# Nanobody substitutions against a polysaccharide deacetylase

A phenylalanine on the target offers its ring to the nanobody's CDR1 and CDR2, amid a site built largely from loops. The target is poly-beta-1,6-N-acetyl-D-glucosamine N-deacetylase from Pseudomonadota. All structures and binding effects here are computed, and only experiments could confirm them.

Target sequence: MNTWIFSLCCALLMLACPPARAEMPAMEPNVVVLVYHRFASTVDSTMTVRMQTFEAHLQAIEAAGYRIVPLADILRWHQGEQDALPGKAVAITVDDGHRSVYETLWPALRGRHVPVTLFVYPSAISNAAYAMTWPQLRALARTGQFDVQAHTYWHPNFRVERMHRSTDDFVKFARDQLRRAKVRIETEIGVRVHLLAWPFGIHDPELERIAREEGYTAAFTLDAQPLRASQPAMALPRYLITDGCGARCMTNILNAAEGNHE

Starting nanobody: QVQLQESGGGSVQPGGSLTLSCAASGYFEYFFEFGWFRQAPGKENEGVAAINLYLGITTYADSVKGRFTISRDNAKDTVYLRMNSLKPEDTAIYYCASEYPGSEHTDDYGYWGQGTQVTVSS

The two are predicted to dock like this:
């Protein structure tokens, strides 16, 4: 008897027995997505988190039994892959492409298992003094620790831009923002771009349709709540984190994800 | 072309109050944040207070919490810094600054005012 007969039996058994896990009502994992913007030793903007505050967050996440996972793992789970996540998962995201990601965050995370997703708007990259350069972003992406995704082309306020345009001109404008962001990042970094963070958390059904048409598979808001399987892929929530949210605030966020079933 | 204009500086005694104004010309609703910064003689520039114009979030340096208040008046395109209980260590040139993420109309991403002097002495 050779391995061919055994391999055929294993294939048949796999086909005959596969979905016991797929049909079990699993306890939904506790999933939290955090969004940061800037990192420094002092608070010099509403969006700056001190590195000591960020370290306190990492310690609170660990103490609560959460694993920090790539955002991609959360998306696979949201798309139906039941074993993609531990029971308690946190993803870390950072918006805007601020230079402090390269200068401050990366040195602190070097050699640590803390995956990060960056949502950048290309108009500022290698252009605005507050932003990273394309070489710096490439260096981050090459580590395998940072995933670079889109935050539109120049971060418009879509409510304001809609007021200044006809319906058809707004659709063209929004499509241009989404398409140019995707194309520029893919060209400069060499990664697939399919994730979007909505500027100011502004979205609606028309914007969501345009993003889907432009090849985005998920998009993120600033709606402060846990991420659930039932939520639409183009409006996934994130907790906005500022320096005023210390270790206790982080613990409260994580506890709310666990205990809210009423 | 966006310009920021500070006003309201001056001299006061310890315990006094001043209100600084930062008037923006152009596109006020496109800025996502205004900040007040100060530079004391011989010291580096430091952040004092900031306001996110869209989210309404404010932040303050520890040295000014409870004494300073940042606010805005969207009808006048103006941001304010109300400074109470002033101390000699608050003596500095105060600057307003804003970030603008860009548009099809401009490549400029950061704007600073010219500064206004605040002096607190007995």
């Amino acid at each position: 008897m050779n391995t061919w007969i055994f391999s055929l039996c294993c294939a048949l058994l796999m086909l005959a027995c596969p979905p016991a896990r797929a049909e079990m009502p699993a306890m939904e994992p506790n999933v939290v997505v955090l969004v940061y913007h800037r990192f420094a030793s002092t608070v010099d903007s509403t969006m700056t988190v001190r590195m000591q505050t960020f370290e306190a967050h990492l310690q609170a996440i660990e103490a609560a039994g959460y694993r920090i996972v790539p955002l991609a793992d959360i998306l696979r789970w949201h798309q139906g892959e039941q074993d993609a996540l531990p029971g308690k998962a946190v993803a870390i995201t950072v918006d805007d492409g601020h230079r402090s990601v390269y200068e401050t965050l990366w040195p602190a995370l070097r050699g640590r298992h803390v995956p990060v997703t960056l949502f950048v708007y290309p108009s500022a990259i290698s252009n605005a003094a507050y932003a990273m350069t394309w070489p710096q972003l490439r260096a981050l992406a090459r580590t395998g620790q940072f995933d670079v995704q889109a935050h539109t082309y120049w971060h418009p306020n879509f409510r304001v831009e809609r007021m200044h345009r006809s319906t058809d001109d707004f659709v063209k404008f929004a499509r241009d923002q989404l398409r140019r962001a995707k194309v520029r990042i893919e060209t400069e970094i060499g990664v697939r771009v399919h994730l979007l963070a909505w500027p100011f958390g502004i979205h609606d059904p028309e914007l969501e349709r345009i993003a889907r048409e432009e090849g985005y598979t998920a998009a993120f808001t600033l709606d402060a709540q846990p991420l659930r399987a039932s939520q639409p892929a183009m409006a996934l929530p994130r907790y906005l984190i500022t320096d005023g949210c210390g270790a206790r605030c982080m613990t409260n966020i994580l506890n709310a994800a666990e205990g809210n079933h009423e | 072309q966006v310009q920021l204009q500070e006003s309201g500086g001056g001299s006061v005694q310890p315990g006094g109050s001043l209100t600084l104004s930062c008037a923006a010309s152009g596109y006020f609703e496109y800025f996502f944040e205004f900040g007040w910064f100060r530079q004391a003689p011989g010291k580096e520039n430091e952040g004092v207070a900031a306001i996110n114009l869209y989210l309404g979030i404010t932040t303050y340096a520890d040295s000014v919490k409870g004494r300073f208040t940042i606010s805005r008046d969207n009808a006048k395109d103006t941001v304010y810094l109300r400074m109470n209980s002033l101390k000699p260590e608050d003596t500095a040139i105060y600057y307003c600054a804003s970030e603008y993420p860009g548009s099809e109309h401009t490549d400029d991403y950061g704007y600073w005012g010219q500064g206004t002097q605040v002096t607190v002495s007995s």

Numbering runs sequentially along each chain and follows no antibody scheme. Each candidate is built on and compared with the current lead, initially the starting nanobody. Substitutions are always in the binder.

## N52D + Y109L

The model suggests that N52D + Y109L leaves affinity far lower than before. In the lead, CDR2 Asn52 rests on target Thr46, while CDR3 Tyr109 hydrogen-bonds to target Asn127 and the Ser123 backbone and lies against Ala128 and Tyr130. Leucine lacks that hydroxyl and aspartate adds a charge, but without a reliable pose the cause stays open.

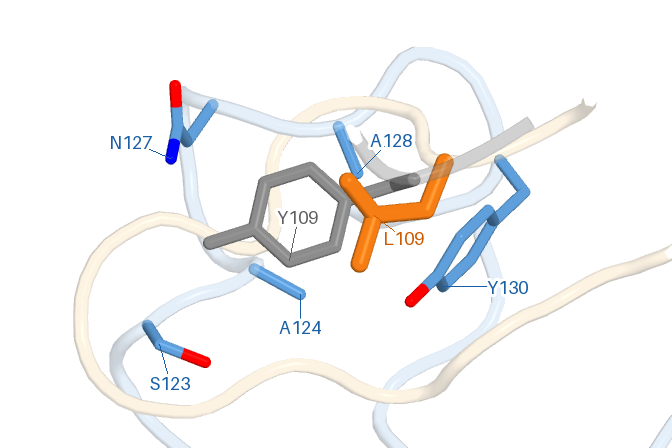
Y109L overlaid on the lead's pose near target Ser123, Asn127 and Tyr130, with the old side chain gray, the new one orange and target residues blue. Here and below, any dashes link polar atoms that lie close in one sampled model; the text counts only contacts that most of the models share.

## N52F + E99S

For N52F + E99S, predicted binding strength shrinks sharply. A bulky ring replaces the amide beside target Thr46, and CDR3 gives up Glu99, which forms a salt bridge with target Arg38 and touches Tyr130. Crowding or the missing charge could be responsible, though the candidate cannot be placed with confidence.

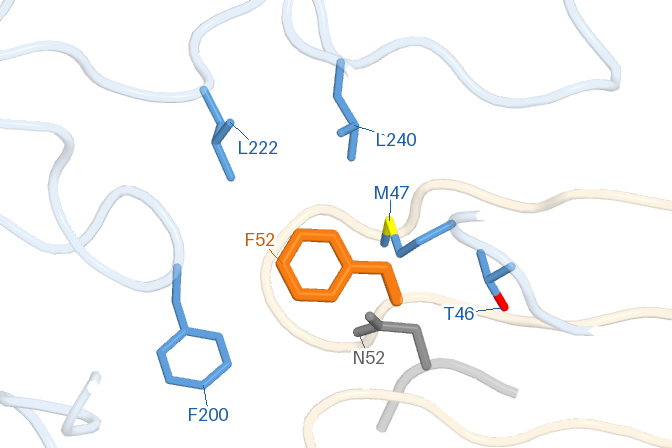
N52F with target Thr46, Met47, Phe200, Leu222 and Leu240.

## A50G + E104V

With A50G + E104V, the binder is expected to hold the target much less firmly. CDR3 Glu104 pairs with target Arg165, whereas valine only grazes target Trp154. In CDR2, Ala50 brushes target Ser45 and Thr46, and glycine brushes only Thr46. The lost salt bridge is the more visible change, but neither substitution is isolated.

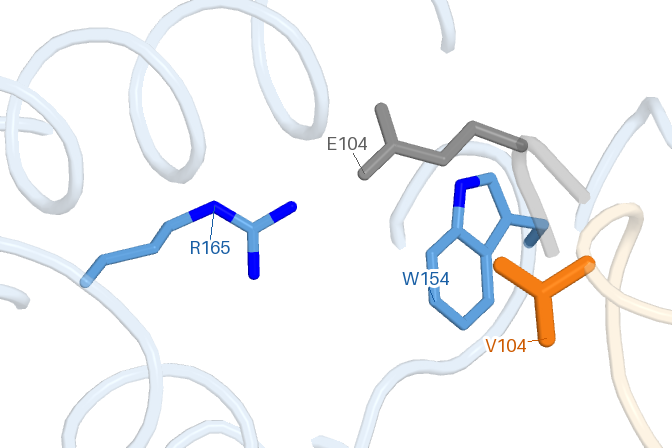
E104V with target Trp154 and Arg165.

## F32S + S103G

In F32S + S103G, the modelled interaction is weakened. CDR1 Ser32 still meets target Phe200, with less nonpolar surface than phenylalanine offers. CDR3 position 103 trades contact with target Trp154 for a backbone hydrogen bond to target Ser123. The pose shifts: binder Tyr54 gains target Asn157 and binder Ile57 reaches Thr242, but binder Tyr109 loses its hydrogen bonds, possibly outweighing those gains.

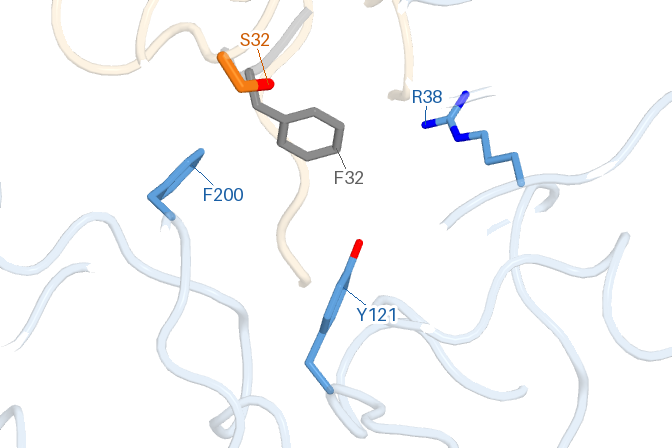
F32S with target Arg38, Tyr121 and Phe200.

## F32Y + E104T

The model suggests that F32Y + E104T lowers affinity. Binder Tyr32 stays on target Phe200 and adds a hydrogen bond to Arg38, but binder Thr104 finds no lasting partner in place of target Arg165. Although binder Gly102 gains a backbone bond with target Trp154, binder Ser103 leaves that residue and Tyr109 loses its hydrogen bonds. The disturbance to CDR3 may cost more than the hydroxyl earns.

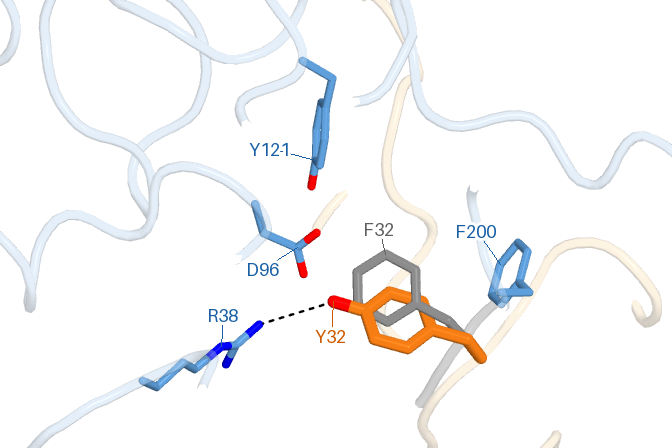
F32Y with target Arg38, Asp96, Tyr121 and Phe200.

## F32M + E33T

For F32M + E33T, computed binding strength falls steeply. CDR1 Glu33 lies against target Ser45 and hydrogen-bonds to the backbone and side chain of Thr46, a distance threonine may be too short to span. Methionine meanwhile replaces the ring facing target Phe200 with a flexible chain. No dependable pose emerges to separate these effects.

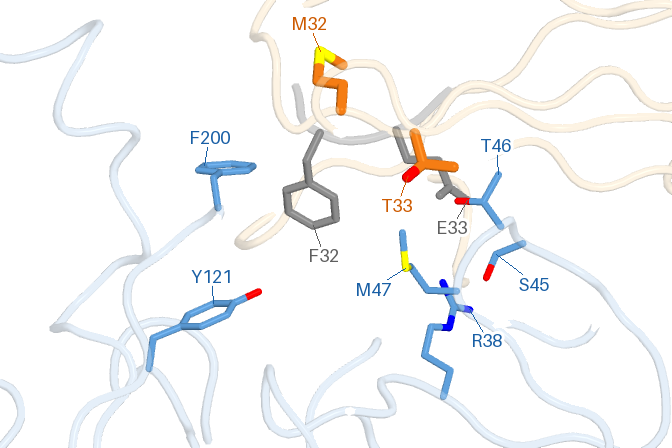
F32M + E33T with target Arg38, Ser45, Thr46 and Phe200.

## E99S + Y109R

With E99S + Y109R, the binder is predicted to grip far less firmly. It loses the acid paired with target Arg38 and the ring lying along target Asn127, Ala128 and Tyr130. A more positive CDR3 may be unwelcome near that arginine, but the pose is too uncertain to tell.

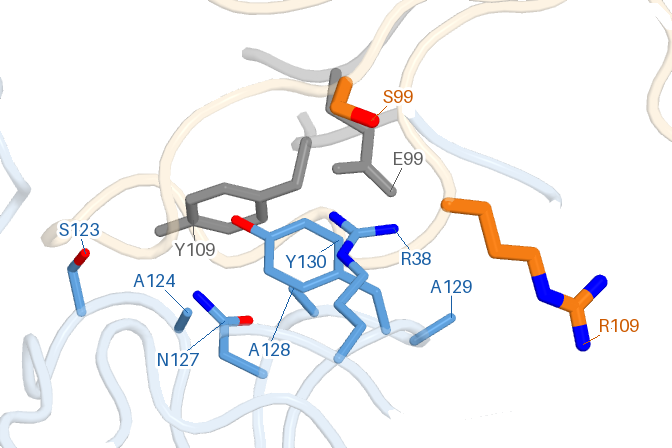
E99S + Y109R overlaid on the lead's pose near target Arg38, Asn127 and Tyr130.

## Y54V + P101N

In Y54V + P101N, the predicted interaction is strengthened, and this candidate becomes the current lead. CDR2 Tyr54 hydrogen-bonds to target Arg159 and touches Phe200 and Ile202, while valine keeps only Phe200. CDR3 Pro101 rests on target Tyr121, whereas asparagine hydrogen-bonds to the target's His155 backbone.

The pose shifts, bringing binder Leu55 onto target Phe200 and Leu222, and binder Ile57 onto target Leu240. Binder Thr59, Ser103 and Tyr109 each give up some contact. Closer hydrophobic packing and the new polar anchor could each contribute.

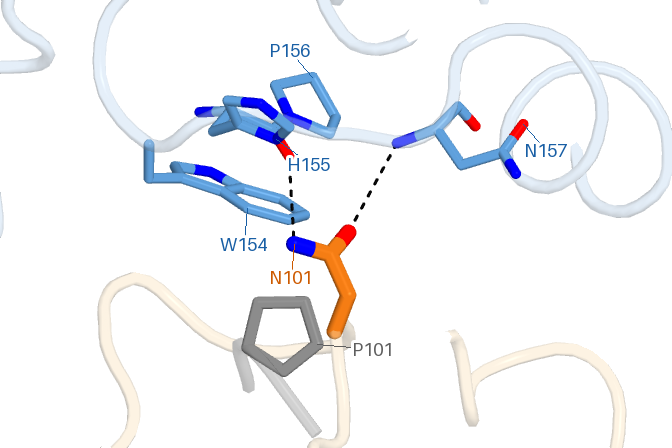
P101N near target Trp154, His155 and Asn157, with the previous binder overlaid on the new pose.

## Y30F + S103Y

The model suggests that Y30F + S103Y leaves affinity below that of the current lead. CDR1 position 30 stays on target Val160, and binder Tyr103 makes fuller contact with target Trp154 than serine does. Binder Asn101 and His105 gain contacts, but Glu29 leaves target Val160, and binder Glu104 loses target Trp154 and its salt bridge, now with Arg180. The added ring may displace the neighbouring glutamate.

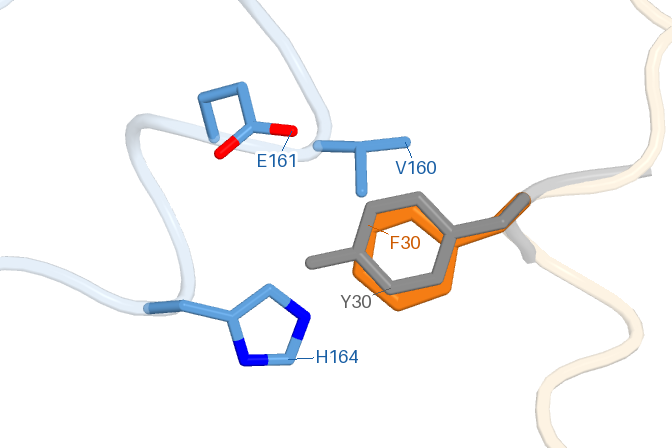
Y30F with target Val160, Glu161 and His164.

## N52F + D107Q

For N52F + D107Q, predicted binding strength shrinks greatly. Binder position 52 moves from target Thr46 to Met47, Leu240 and Thr242, while CDR3 position 107 still only skims target Tyr130. The pose shifts, separating binder Ala50, Leu55 and Ile57 from target Ser45, Phe200 and Leu240, respectively. The ring appears to find room at its neighbours' expense.

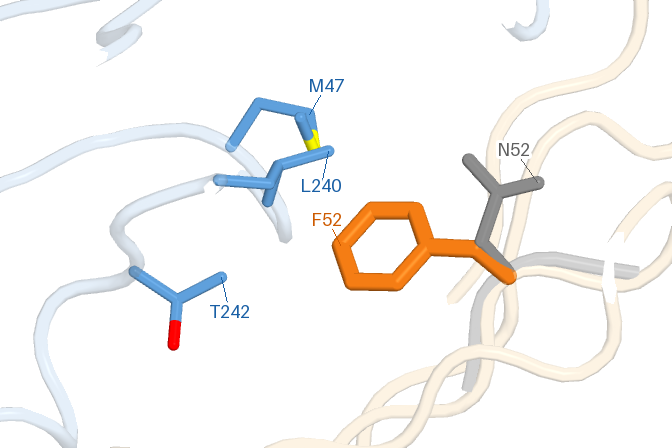
N52F near target Met47, Leu240 and Thr242, with the lead overlaid on the new pose.

## N101S + D108S

With N101S + D108S, the binder is expected to hold about as firmly, and the current lead stays. Binder Ser101 preserves the hydrogen bond to the target's His155 backbone. CDR3 Ser108 keeps target Tyr130 but loses aspartate's salt bridge to Arg38, and binder Ile57 gains target Thr46. That bridge looks dispensable, unless the other changes mask its loss.

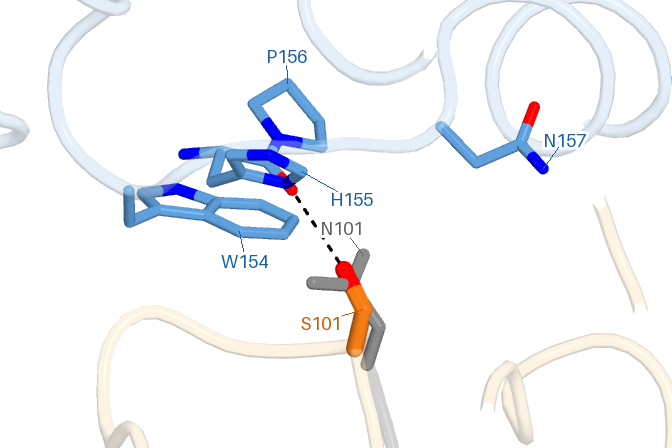
N101S with target Trp154, His155, Pro156 and Asn157.

## V54D + T106P

In V54D + T106P, the computed interaction is weakened. Binder Asp54 puts a charge where valine meets target Phe200. CDR3 Pro106 touches target Ser123, Ala124 and Ala128 but forfeits threonine's backbone hydrogen bond to Tyr130. Binder Leu55 and Ile57 also lose hydrophobic contacts. Either an acid against the ring or a stiffer CDR3 could explain the decline.

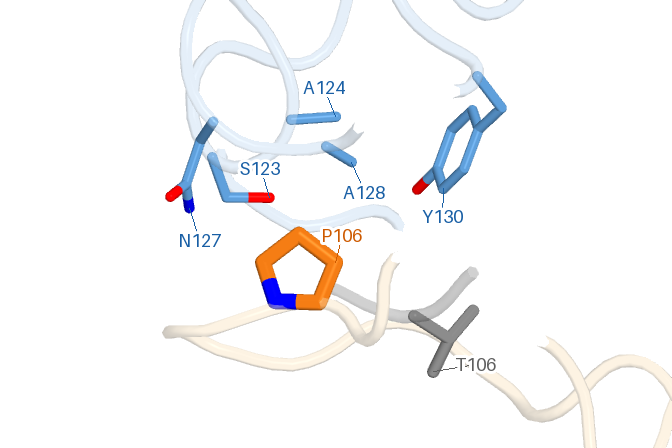
T106P with target Ser123, Ala124, Ala128 and Tyr130.

## V54N + D108E

The model suggests that V54N + D108E leaves affinity much lower. Binder Asn54 still meets target Phe200, but binder Leu55 no longer does. Binder Glu108, despite its unchanged charge, loses target Arg38 and scarcely reaches Tyr130. A polar group may again suit the phenylalanine poorly, though the contacts do not explain so large a drop.

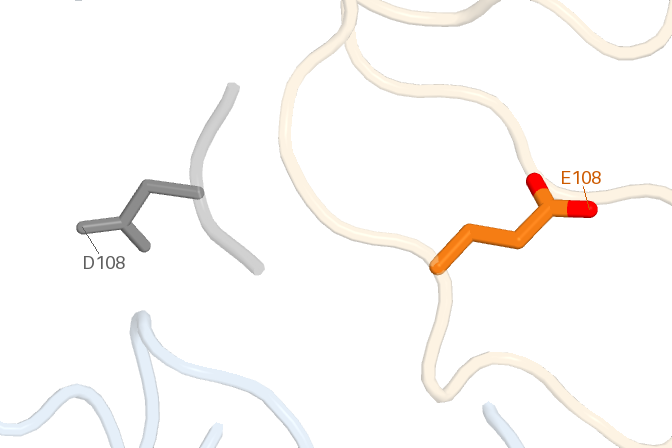
D108E with the lead overlaid on the candidate's pose and no target residue near enough to draw.

## A50S + E104M

For A50S + E104M, modelled binding strength shrinks. Binder position 50 remains against target Ser45. Binder Met104 keeps target Trp154 but loses the Arg180 salt bridge and a backbone hydrogen bond to Ser123. Those losses may outweigh any relief from binder Lys65 moving away from the like charge of target Arg50.

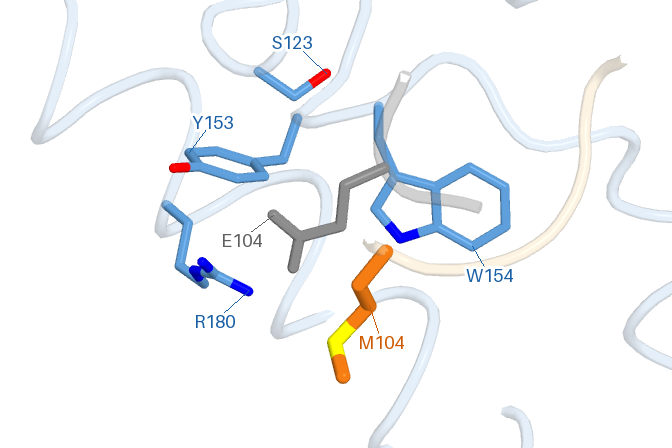
E104M with target Ser123, Tyr153, Trp154 and Arg180.

## N52R + Y109I

With N52R + Y109I, the binder is predicted to hold the target far less firmly. A long, positive side chain replaces the compact amide on target Thr46. Binder Tyr109 only brushes target Asp44 and Ser45 in the current lead, so a poorly fitting arginine seems the likelier cause, although no trustworthy pose is available to check this.

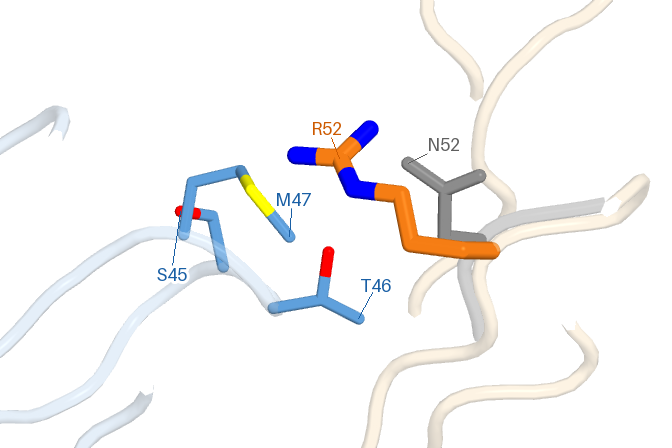
N52R overlaid on the lead's pose near target Ser45, Thr46 and Met47.

## S103G + D107G

In S103G + D107G, the modelled interaction is strengthened, making this the current lead. Before and after, these positions only graze target Trp154 and Tyr130, respectively. Elsewhere, binder Ile57, Asn101 and His105 gain target Thr46, Trp154 and Ala124 in turn, while binder Glu104 loses target Trp154 and Arg180. Glycine may let CDR3 settle differently, but neither substitution is isolated, and S103G also appears in an earlier, less favored pair.

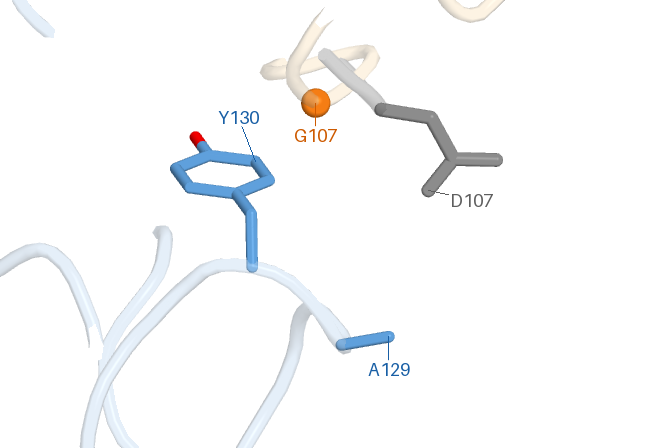
D107G with target Ala129 and Tyr130.

## F32V + D108G

The model suggests that F32V + D108G raises affinity, and this candidate becomes the current lead. Binder Val32 keeps a nonpolar contact with target Phe200 but gives up Asn157. Binder Gly108 loses aspartate's salt bridge and only skims target Arg38 and Tyr130. In CDR1, Tyr27 replaces Glu29 as the hydrogen-bond partner of target His164 and also lies against it, while binder Tyr30 hydrogen-bonds to target Glu161. Binder His105 leaves target Ala124. The smaller side chains may let CDR1 sit better against the target's helix.

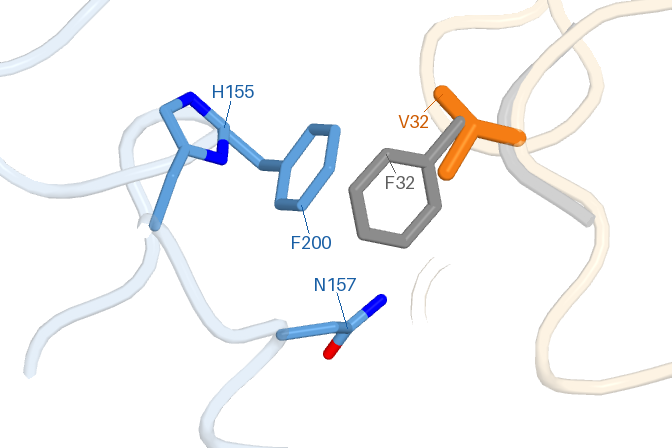
F32V with target His155, Asn157 and Phe200.

## The design with F32V + Y54V + P101N + S103G + D107G + D108G

The best design overall carries these six substitutions. It is predicted to bind far more strongly than the starting nanobody, and its interface is modelled with confidence.

Final nanobody: QVQLQESGGGSVQPGGSLTLSCAASGYFEYFVEFGWFRQAPGKENEGVAAINLVLGITTYADSVKGRFTISRDNAKDTVYLRMNSLKPEDTAIYYCASEYNGGEHTGGYGYWGQGTQVTVSS

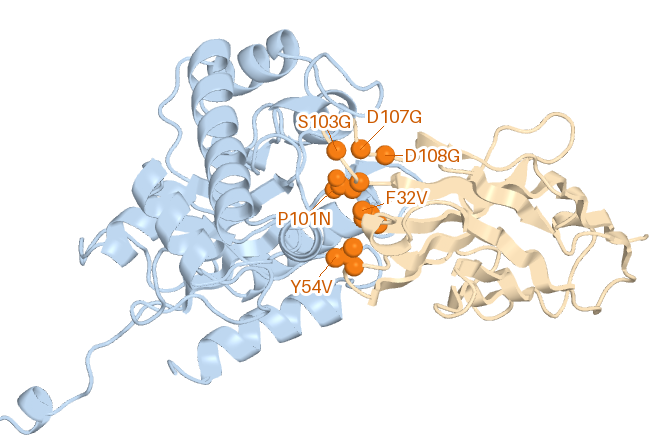
The whole final complex, with the target pale blue, the binder pale orange and the substituted side chains as orange spheres.

## What this target wants from a binder

The predictions favor aliphatic side chains around target Phe200, supplied by binder Val32, Val54 and Leu55, with binder Ile57 nearby on target Thr46 and Thr242. Polar anchors flank this patch. Binder Glu33 hydrogen-bonds to target Thr46, with the compact binder Asn52 alongside, and binder Tyr27 and Tyr30 bond to target His164 and Glu161. Framework Asp62 pairs with target Arg50.

In CDR3, they favor a small hydrogen-bond donor at 101 for the target's His155 backbone, and glutamate at 104, which in the final model lies on target Tyr153 and Trp154 and again pairs with Arg180. Glycine suits binder positions 103, 107 and 108 in this combination.

The predictions argue against bulk or charge at binder position 52, aspartate or asparagine at 54, and loss of the acid at 104. Replacing binder Glu33, Glu99 or Tyr109 also looks risky, even though the last two are not among the final contacts. Every candidate carries two substitutions, so each preference at a single position remains an inference.